# Mutations in an antibody Fv directed at a Streptomyces family I36 peptidase inhibitor

The starting design is an antibody Fv that sits with both variable domains against its target, a peptidase inhibitor family I36 protein from Streptomyces. Binding has not been measured, and all structures and outcomes here are computational predictions.

Target sequence: MHDVKRRVPLLVGAALLVGGASIPAQAVDTAPHTVRVAKGQGKEACSWGVVCLYENADRNNGANAPMLLTNQNIPRLGKYAFDNKAGSVCNHTTRPVRVYERAGYKGPSETVKPAGCKNVRASFDDKASSLRFTS

Starting design: VH: QVQLVESGGGVVQPGGSLRLSCAASGFTFSKYNMHWVRQVPGKGLEWVAIISDDGDNQYYADSVQGRFTISRDNSKKTLFLRMNSLRAEDTAVYYCAKSDEEGSYIDYWGQGTLVTVSS VL: DIQMTQSPSTLSASVGDRVTITCRASQGIGSYLAWYQQKPGKAPKLLIYKASSLQSGVPSRFSGSGSGTEFTLTITSLQPEDFATYYCQQYYNKYTFGQGTKVEIK

Folding the sequences together gives this model.
């Protein structure tokens, strides 16, 4: 398996990535950083290698709606206009991910296993403010 | 005592099909992601596929995408791999494997079943 | 994809020796690394997860260290049952194994 498009390190500066202005930090042999906001639905809109937060339950089934795709920890979802919006989550990575009620990885949280998709529990619906990959 | 027992391997011609099974015992099968991993005799390991604990989500290595189907029957505690359009490079020992509780790394492996794709 | 490179490919050692095997990732993988032991004709067995956590039932002579891109597996006093092939595996992004290190009797 290879992703030749993402193996060349990029220096800090203007670059075209999904979502526009983000440039991965310079590092030897690091994976491209991906944080992207889009509209989509279903698990097919969540590519392998990222976690997806969907605005609506059931992975936005029924109509394209806002979603956030990331392979990075996000200490403040508000940076991407996605604070307090998630209704469902797919984890298309190999690492557990934890979604937190408050920014900075604080407050009540919910864990999504690798290969898993789930609706957030009702008490947590529309409250997610940060996420990180956990060990 | 976790046990994973693969079966269904054998010799098949290129373009043929096989279905592997893995019988699981000694743990609550429905709580764990499951994997297939293969090893060409005398060579290294290659991850093949993962299935989520509820069976709803499946992901594959690029080398098998579109040809292999991973599935599970939680009531029978059985994992499956259906292999279609087999090629010579699919010749390997196929291992059934169990994830850890959080679904992250593989903690237990079966003994494997040999698949030989030969003209 | 993340390539995992082990060194050495083959290592000759005597019972009682201290053995060190290195695994290098083509990019940072944090501590999302496992080590497996495989004896001829047998399935792999988990030794170490999370780079440095010892799996239950694995002898304490095995230890793992490292984070980011460079990892080591150490056996502090090699025993006859430790002659095997050792694989590292990253699980940071997808699943990739190293090519293996065969530990042989000197």
């Amino acid at each position: 398996m290879h992703d030749v498009k993402r193996r060349v390190p990029l220096l800090v500066g203007a670059a075209l990535l999904v979502g526009g202005a983000s440039i991965p930090a310079q590092a030897v042999d690091t994976a491209p950083h991906t944080v992207r906001v889009a509209k989509g639905q279903g698990k097919e809109a969540c590519s392998w290698g990222v976690v997806c937060l969907y605005e609506n339950a059931d992975r936005n089934n029924g109509a394209n709606a806002p979603m956030l795709l990331t392979n990075q920890n996000i200490p403040r979802l508000g940076k991407y206009a996605f604070d307090n919006k998630a209704g469902s989550v797919c984890n298309h990575t190999t690492r557990p991910v934890r979604v937190y009620e408050r920014a900075g990885y604080k407050g009540p949280s919910e864990t999504v296993k690798p290969a898993g998709c789930k609706n957030v529990r009702a008490s947590f619906d529309d409250k997610a403010s940060s996420l990180r990959f956990t060990s | 005592q976790v046990q994973l027992v693969e079966s269904g391997g054998g010799v098949v011609q290129p373009g043929g099909s096989l279905r592997l099974s893995c019988a699981a015992s000694g743990f609550t099968f429905s709580k764990y992601n499951m994997h297939w991993v293969r090893q060409v005799p005398g060579k290294g390991l290659e991850w093949v596929a993962i299935i989520s604990d509820d069976g709803d989500n499946q992901y594959y290595a690029d080398s098998v995408q579109g040809r292999f189907t991973i599935s599970r029957d939680n009531s029978k505690k059985t994992l499956f791999l259906r292999m279609n359009s087999l090629r010579a490079e699919d010749t390997a020992v196929y291992y059934c494997a169990k994830s850890d509780e959080e679904g992250s790394y593989i903690d237990y492996w079966g003994q494997g079943t040999l698949v030989t794709v030969s003209s | 994809d993340i390539q995992m490179t082990q060194s050495p490919s083959t290592l000759s050692a005597s019972v009682g020796d201290r053995v060190t095997i290195t695994c290098r990732a083509s990019q940072g993988i944090g501590s999302y690394l496992a080590w497996y032991q495989q004896k001829p004709g047998k399935a792999p067995k988990l030794l170490i997860y999370k780079a440095s956590s010892l799996q239950s039932g694995v002898p304490s002579r095995f230890s793992g260290s490292g984070s980011g891109t460079e990892f080591t597996l150490t056996i502090t006093s090699l025993q006859p049952e430790d002659f095997a092939t050792y694989y590292c595996q990253q699980y940071y992004n997808k699943y990739t194994f190293g090519q293996g290190t065969k530990v042989e009797i000197k």

Numbering is sequential along each chain and follows no antibody scheme. Binder residues are marked VH or VL.

On one side, VH Lys31, Asn33 and Asn57 hydrogen-bond to target Lys113, Pro114 and Ala115, respectively, and VH Asp53 forms a salt bridge with that lysine. VH Tyr59 lies against target Trp48, His92 and Ala115. On the other side, the third VL loop holds target Thr94 and Arg95 through backbone hydrogen bonds, while VL Tyr32 and Lys50 reach the target's C-terminal end.

## Trial 1

Mutating VL glutamine 27 to valine and VL tyrosine 32 to tryptophan is predicted to improve binding. The valine gives up the glutamine's contacts with target Asp29 and Ala31. The tryptophan loses a hydrogen bond to the target Thr134 backbone but spreads over target Arg95, Pro96, Phe133 and Thr134. Broader packing may outweigh the lost bonds, although neither mutation is tested alone. This variant becomes the parent sequence, the basis for subsequent mutations and comparisons.

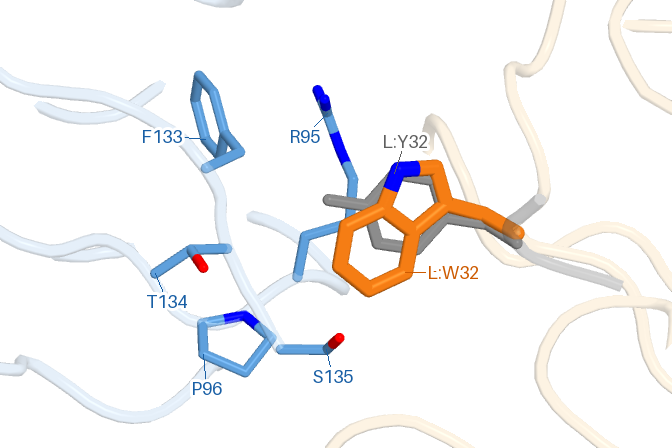
VL tyrosine 32 (gray) to tryptophan (orange), with target Arg95, Pro96 and Phe133 to Ser135 in blue. The close-ups each come from a single predicted structure, whose polar contacts are dashed; the text goes by what most predictions agree on, which may be fewer bonds.

## Trial 2

With VL tryptophan 32 to tyrosine, VL tyrosine 91 to asparagine and VL lysine 94 to histidine, computed binding goes up. The restored VL Tyr32 regains its bond to target Thr134, and VL Asn91 keeps the backbone bond to target Thr94. VL His94 only grazes target Trp48, where the lysine rested, and VH Tyr59 loses target His92 and Ala115. These contacts do not readily explain the gain. All three mutations are carried forward.

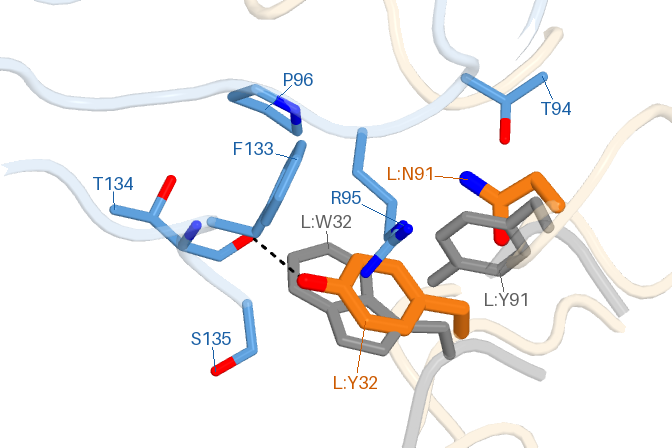
VL tryptophan 32 to tyrosine and tyrosine 91 to asparagine, near target Thr94, Arg95 and Thr134.

## Trial 3

VL tyrosine 92 to phenylalanine leaves predicted binding about the same. Although the pose shifts, the ring still lies against target Arg95, and the backbone bonds to target Thr94 and Arg95 persist. The hydroxyl therefore appears dispensable. The parent sequence is retained.

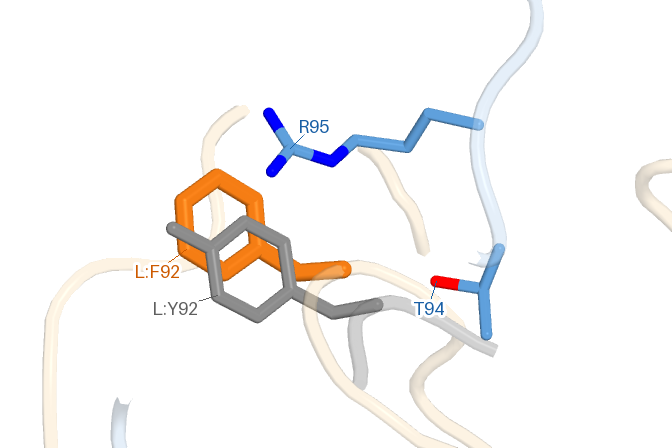
VL tyrosine 92 to phenylalanine, beside target Thr94 and Arg95.

## Trial 4

Combining VH tyrosine 32 to valine, VH asparagine 33 to histidine and VH glycine 103 to arginine is predicted to impair binding severely. In the parent sequence, VH Asn33 hydrogen-bonds to the target Pro114 backbone, while the tyrosine and glycine brush target Lys113 and Pro114. The variant cannot be placed reliably, so its contacts are unknown. Crowding by the histidine or arginine is one possibility. The mutations are discarded.

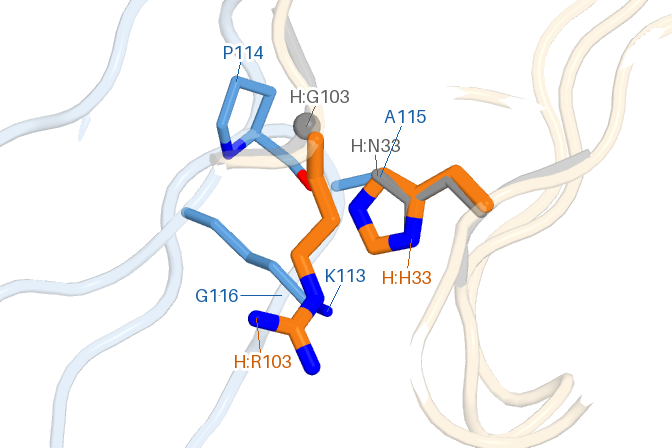
VH asparagine 33 to histidine and glycine 103 to arginine, superposed on the earlier pose beside target Lys113 to Gly116.

## Trial 5

After VH aspartate 53 to isoleucine and VL tyrosine 95 to glutamate, the modelled interaction gets much weaker. The uncharged isoleucine cannot keep the salt bridge to target Lys113, and the Fv repositions. The glutamate still touches target Thr94 but puts a charge where a ring was. Either change could be costly, and neither is kept.

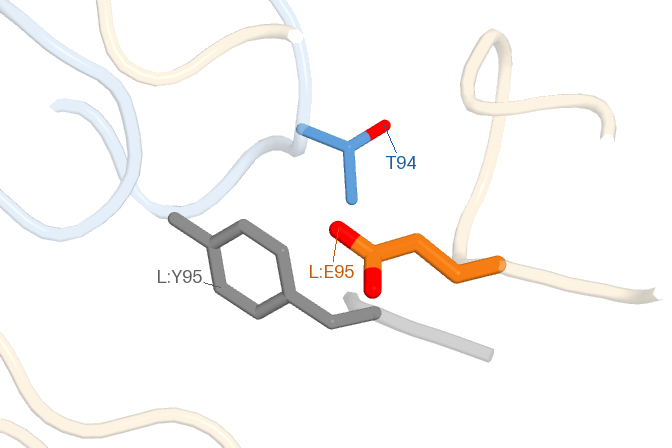
VL tyrosine 95 to glutamate, next to target Thr94.

## Trial 6

VL tyrosine 92 to asparagine, together with VL asparagine 91 to histidine, makes little difference to computed binding. The histidine adds a hydrogen bond to the target Thr94 backbone, while VL Asn92 lacks the ring's packing against target Arg95. Both positions keep their main-chain bonds, which may be why they tolerate different side chains. The parent sequence stands.

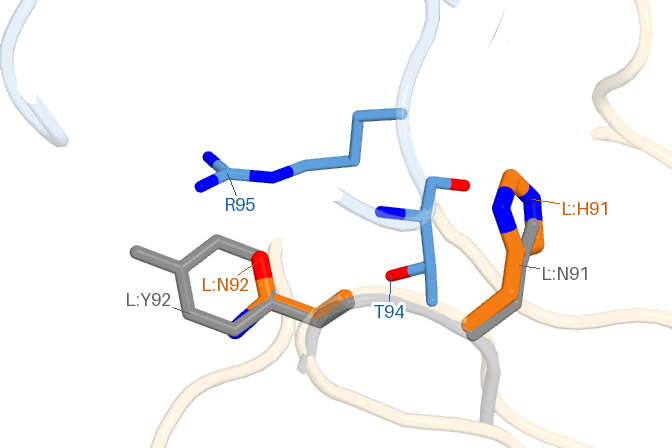
VL tyrosine 92 to asparagine and asparagine 91 to histidine, with target Thr94 and Arg95.

## Trial 7

With VH glutamate 102 to phenylalanine, VL valine 27 to leucine and VL tyrosine 92 to aspartate, the modelled interface deteriorates sharply. In a shifted pose, the phenylalanine stays as peripheral as the glutamate, and the leucine meets target Asp29 and Thr30 instead of Val28. The aspartate gains a salt bridge to target Arg95. The contacts leave the loss unexplained, and the variant is set aside.

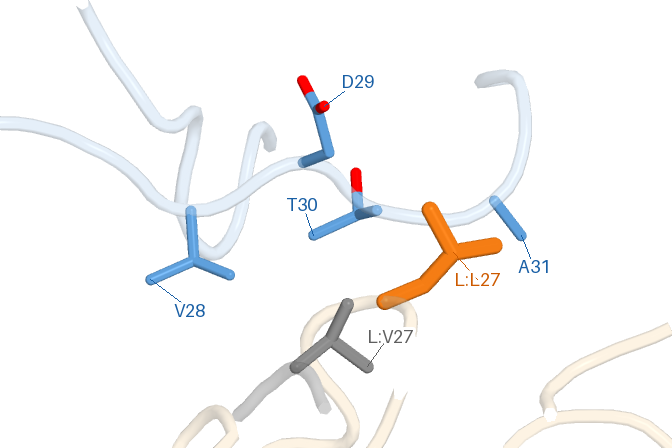
VL valine 27 to leucine, alongside target Val28 to Ala31.

## Trial 8

VH tyrosine 59 to isoleucine, VL asparagine 93 to proline and VL tyrosine 95 to arginine together make predicted binding much weaker. As the pose moves, the isoleucine reaches target His92 and Ala115 as well as Trp48, the proline meets target Gly49, and the arginine stays on target Thr94. However, VL Tyr92 loses its backbone bond to target Arg95. Proline may constrain this loop, or the arginine's charge may be poorly accommodated. None is carried forward.

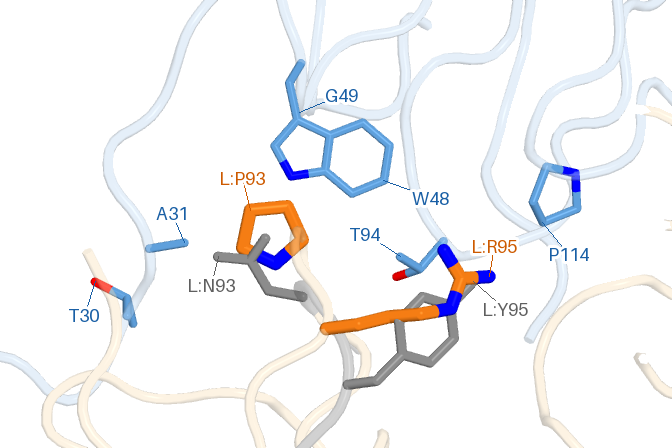
VL asparagine 93 to proline and tyrosine 95 to arginine, near target Trp48, Gly49 and Thr94.

## Trial 9

On mutating VH tyrosine 59 to asparagine, VH glycine 103 to asparagine and VL tyrosine 32 to methionine, computed binding goes down steeply. VH Asn59 still contacts target Trp48, and VH Asn103 settles against target Pro114, but the methionine lacks the bond to target Thr134. Target Lys113 also loses its bonds to VH Lys31 and Asp53, as does target Arg95 to the VL Tyr92 backbone. These scattered polar losses plausibly explain the decline. The parent sequence is unchanged.

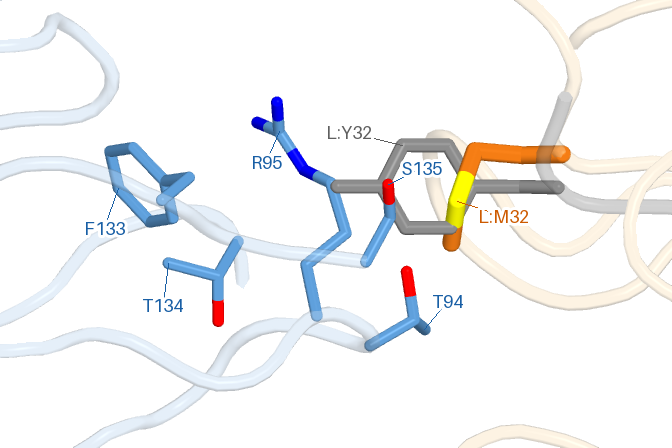
VL tyrosine 32 to methionine, with target Arg95, Thr134 and Ser135.

## Trial 10

VH asparagine 33 to methionine is predicted to impair binding greatly. Nonpolar contact with target Pro114 replaces the hydrogen bond to its backbone, and the pose shifts. New bonds elsewhere, to target Lys113 and Thr94, do not compensate. This single mutation suggests that the site needs a short side chain able to donate a hydrogen bond to the proline carbonyl. The asparagine stays.

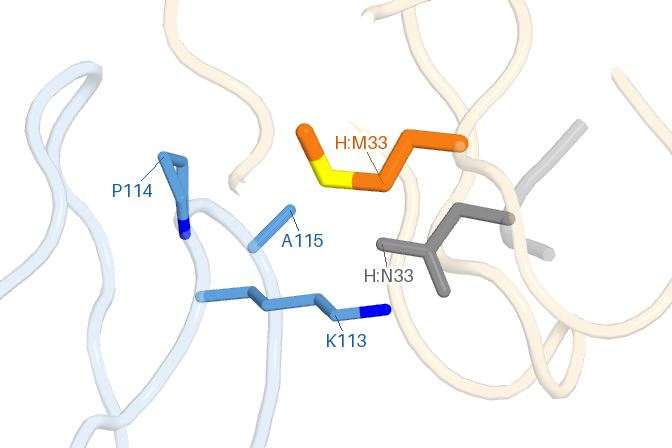
VH asparagine 33 to methionine, beside target Lys113, Pro114 and Ala115.

## Trial 11

With VL asparagine 91 to tyrosine, VL tyrosine 92 to phenylalanine and VL tyrosine 95 to phenylalanine, the modelled interaction gets far weaker. The Fv moves, yet all three positions keep their contacts around target Thr94 and Arg95, so no cause is evident. Because VL Phe92 is neutral alone, suspicion falls on the other two mutations or on the combination. The variant is dropped.

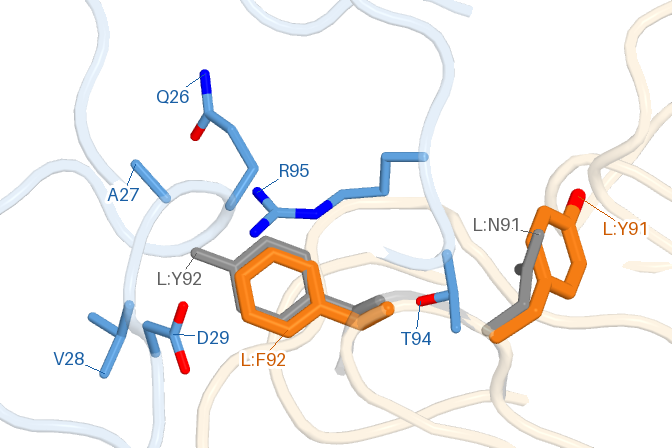
VL tyrosine 92 to phenylalanine and asparagine 91 to tyrosine, with target Gln26 to Asp29, Thr94 and Arg95.

## Trial 12

On changing VH tyrosine 59 to leucine, the modelled interface improves. In the parent sequence the tyrosine rests only on target Trp48, whereas leucine also reaches target His92 and Ala115. The pose adjusts, bringing VH Trp47, Ile50 and Asn57 against target Trp48, Ala115 and Cys117, respectively. A smaller hydrophobic residue seems to let these surfaces close together. Isoleucine makes similar contacts in trial 8, where the accompanying mutations may mask a benefit. The leucine joins the parent sequence.

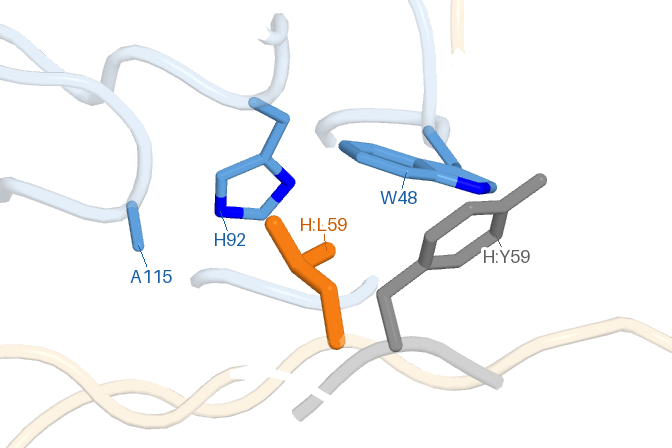
VH tyrosine 59 to leucine, among target Trp48, His92 and Ala115.

## Trial 13

VL lysine 50 to serine leaves the modelled interaction essentially unchanged. The shorter serine scarcely reaches target Ser135, against which the lysine lies, suggesting that this contact contributes little. The lysine is retained.

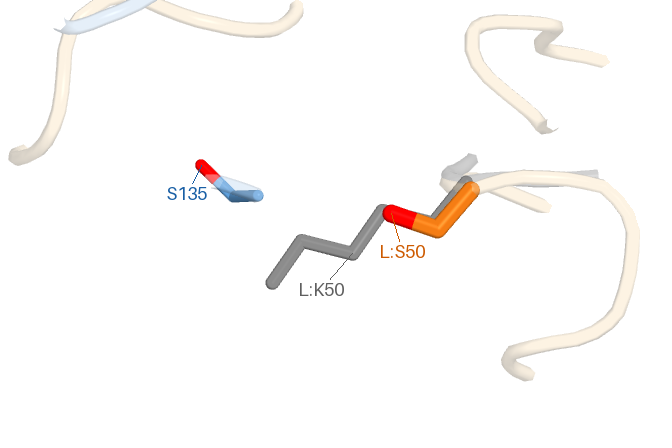
VL lysine 50 to serine, near target Ser135.

## Trial 14

With VH asparagine 57 to tryptophan and VL tyrosine 92 to tryptophan, predicted binding is far weaker. VL Trp92 preserves the tyrosine's contacts. VH Trp57 still bonds to target His92 but loses the bond to the target Ala115 backbone and the contacts with target Lys43 and Cys117. In the altered pose it covers target Trp48, Ala115 and His92, while VH Trp47, Ile50 and Leu59 each lose a contact there. The bulky ring probably displaces its neighbours, though its effect is not isolated. Neither mutation is kept.

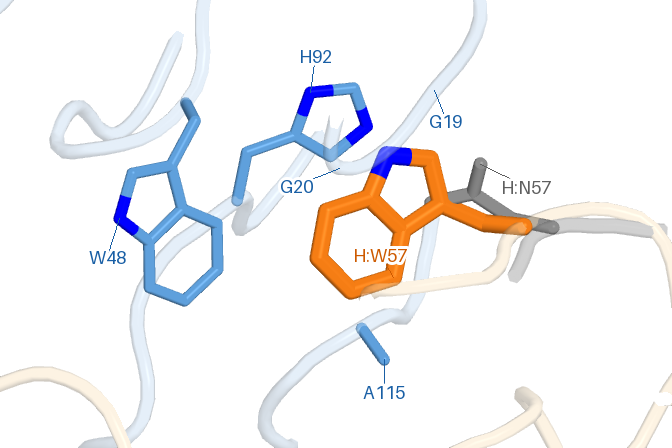
VH asparagine 57 to tryptophan, with the old binder superposed on the new pose near target Trp48, His92 and Ala115.

## The final design and what the predictions favor

The best design comes from trial 12, and its predicted binding is far stronger than that of the starting design. It carries VH tyrosine 59 to leucine, VL glutamine 27 to valine, VL tyrosine 91 to asparagine and VL lysine 94 to histidine.

Final design: VH: QVQLVESGGGVVQPGGSLRLSCAASGFTFSKYNMHWVRQVPGKGLEWVAIISDDGDNQLYADSVQGRFTISRDNSKKTLFLRMNSLRAEDTAVYYCAKSDEEGSYIDYWGQGTLVTVSS VL: DIQMTQSPSTLSASVGDRVTITCRASVGIGSYLAWYQQKPGKAPKLLIYKASSLQSGVPSRFSGSGSGTEFTLTITSLQPEDFATYYCQQNYNHYTFGQGTKVEIK

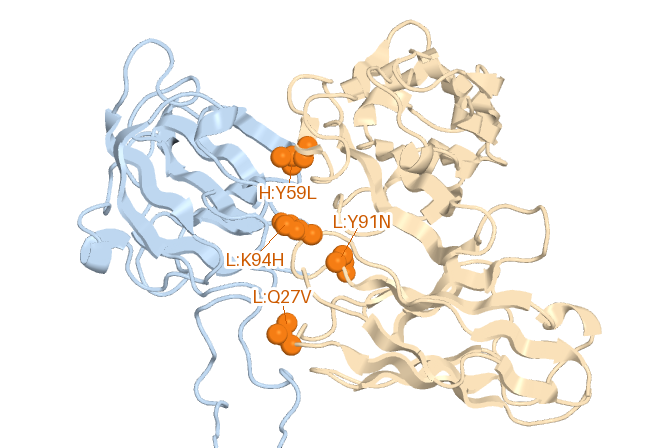
The final complex, with the target pale blue, the binder pale orange and side chains that differ from the start as orange spheres.

Along target Lys113 to Ala115, the predictions favor compact polar side chains: VH Asp53 for the salt bridge, and VH Asn33 and Asn57 for bonds to the target backbone. Of these, only VH Asn33 is tested alone. Beside target Trp48, His92 and Ala115, they favor a medium-sized hydrophobic residue, leucine, at VH 59.

Target Thr94 and Arg95 are held largely by the backbone of VL 91 and 92, where some side-chain variation is tolerated. The better designs keep an aromatic residue at VL 32 and tyrosine at VL 95, while VL 50 appears less important. The changes to avoid are added bulk at VH 33 or 57, loss of the charge pair with target Lys113, and disruption of the third VL loop's backbone bonds, although most of this evidence comes from combined mutations.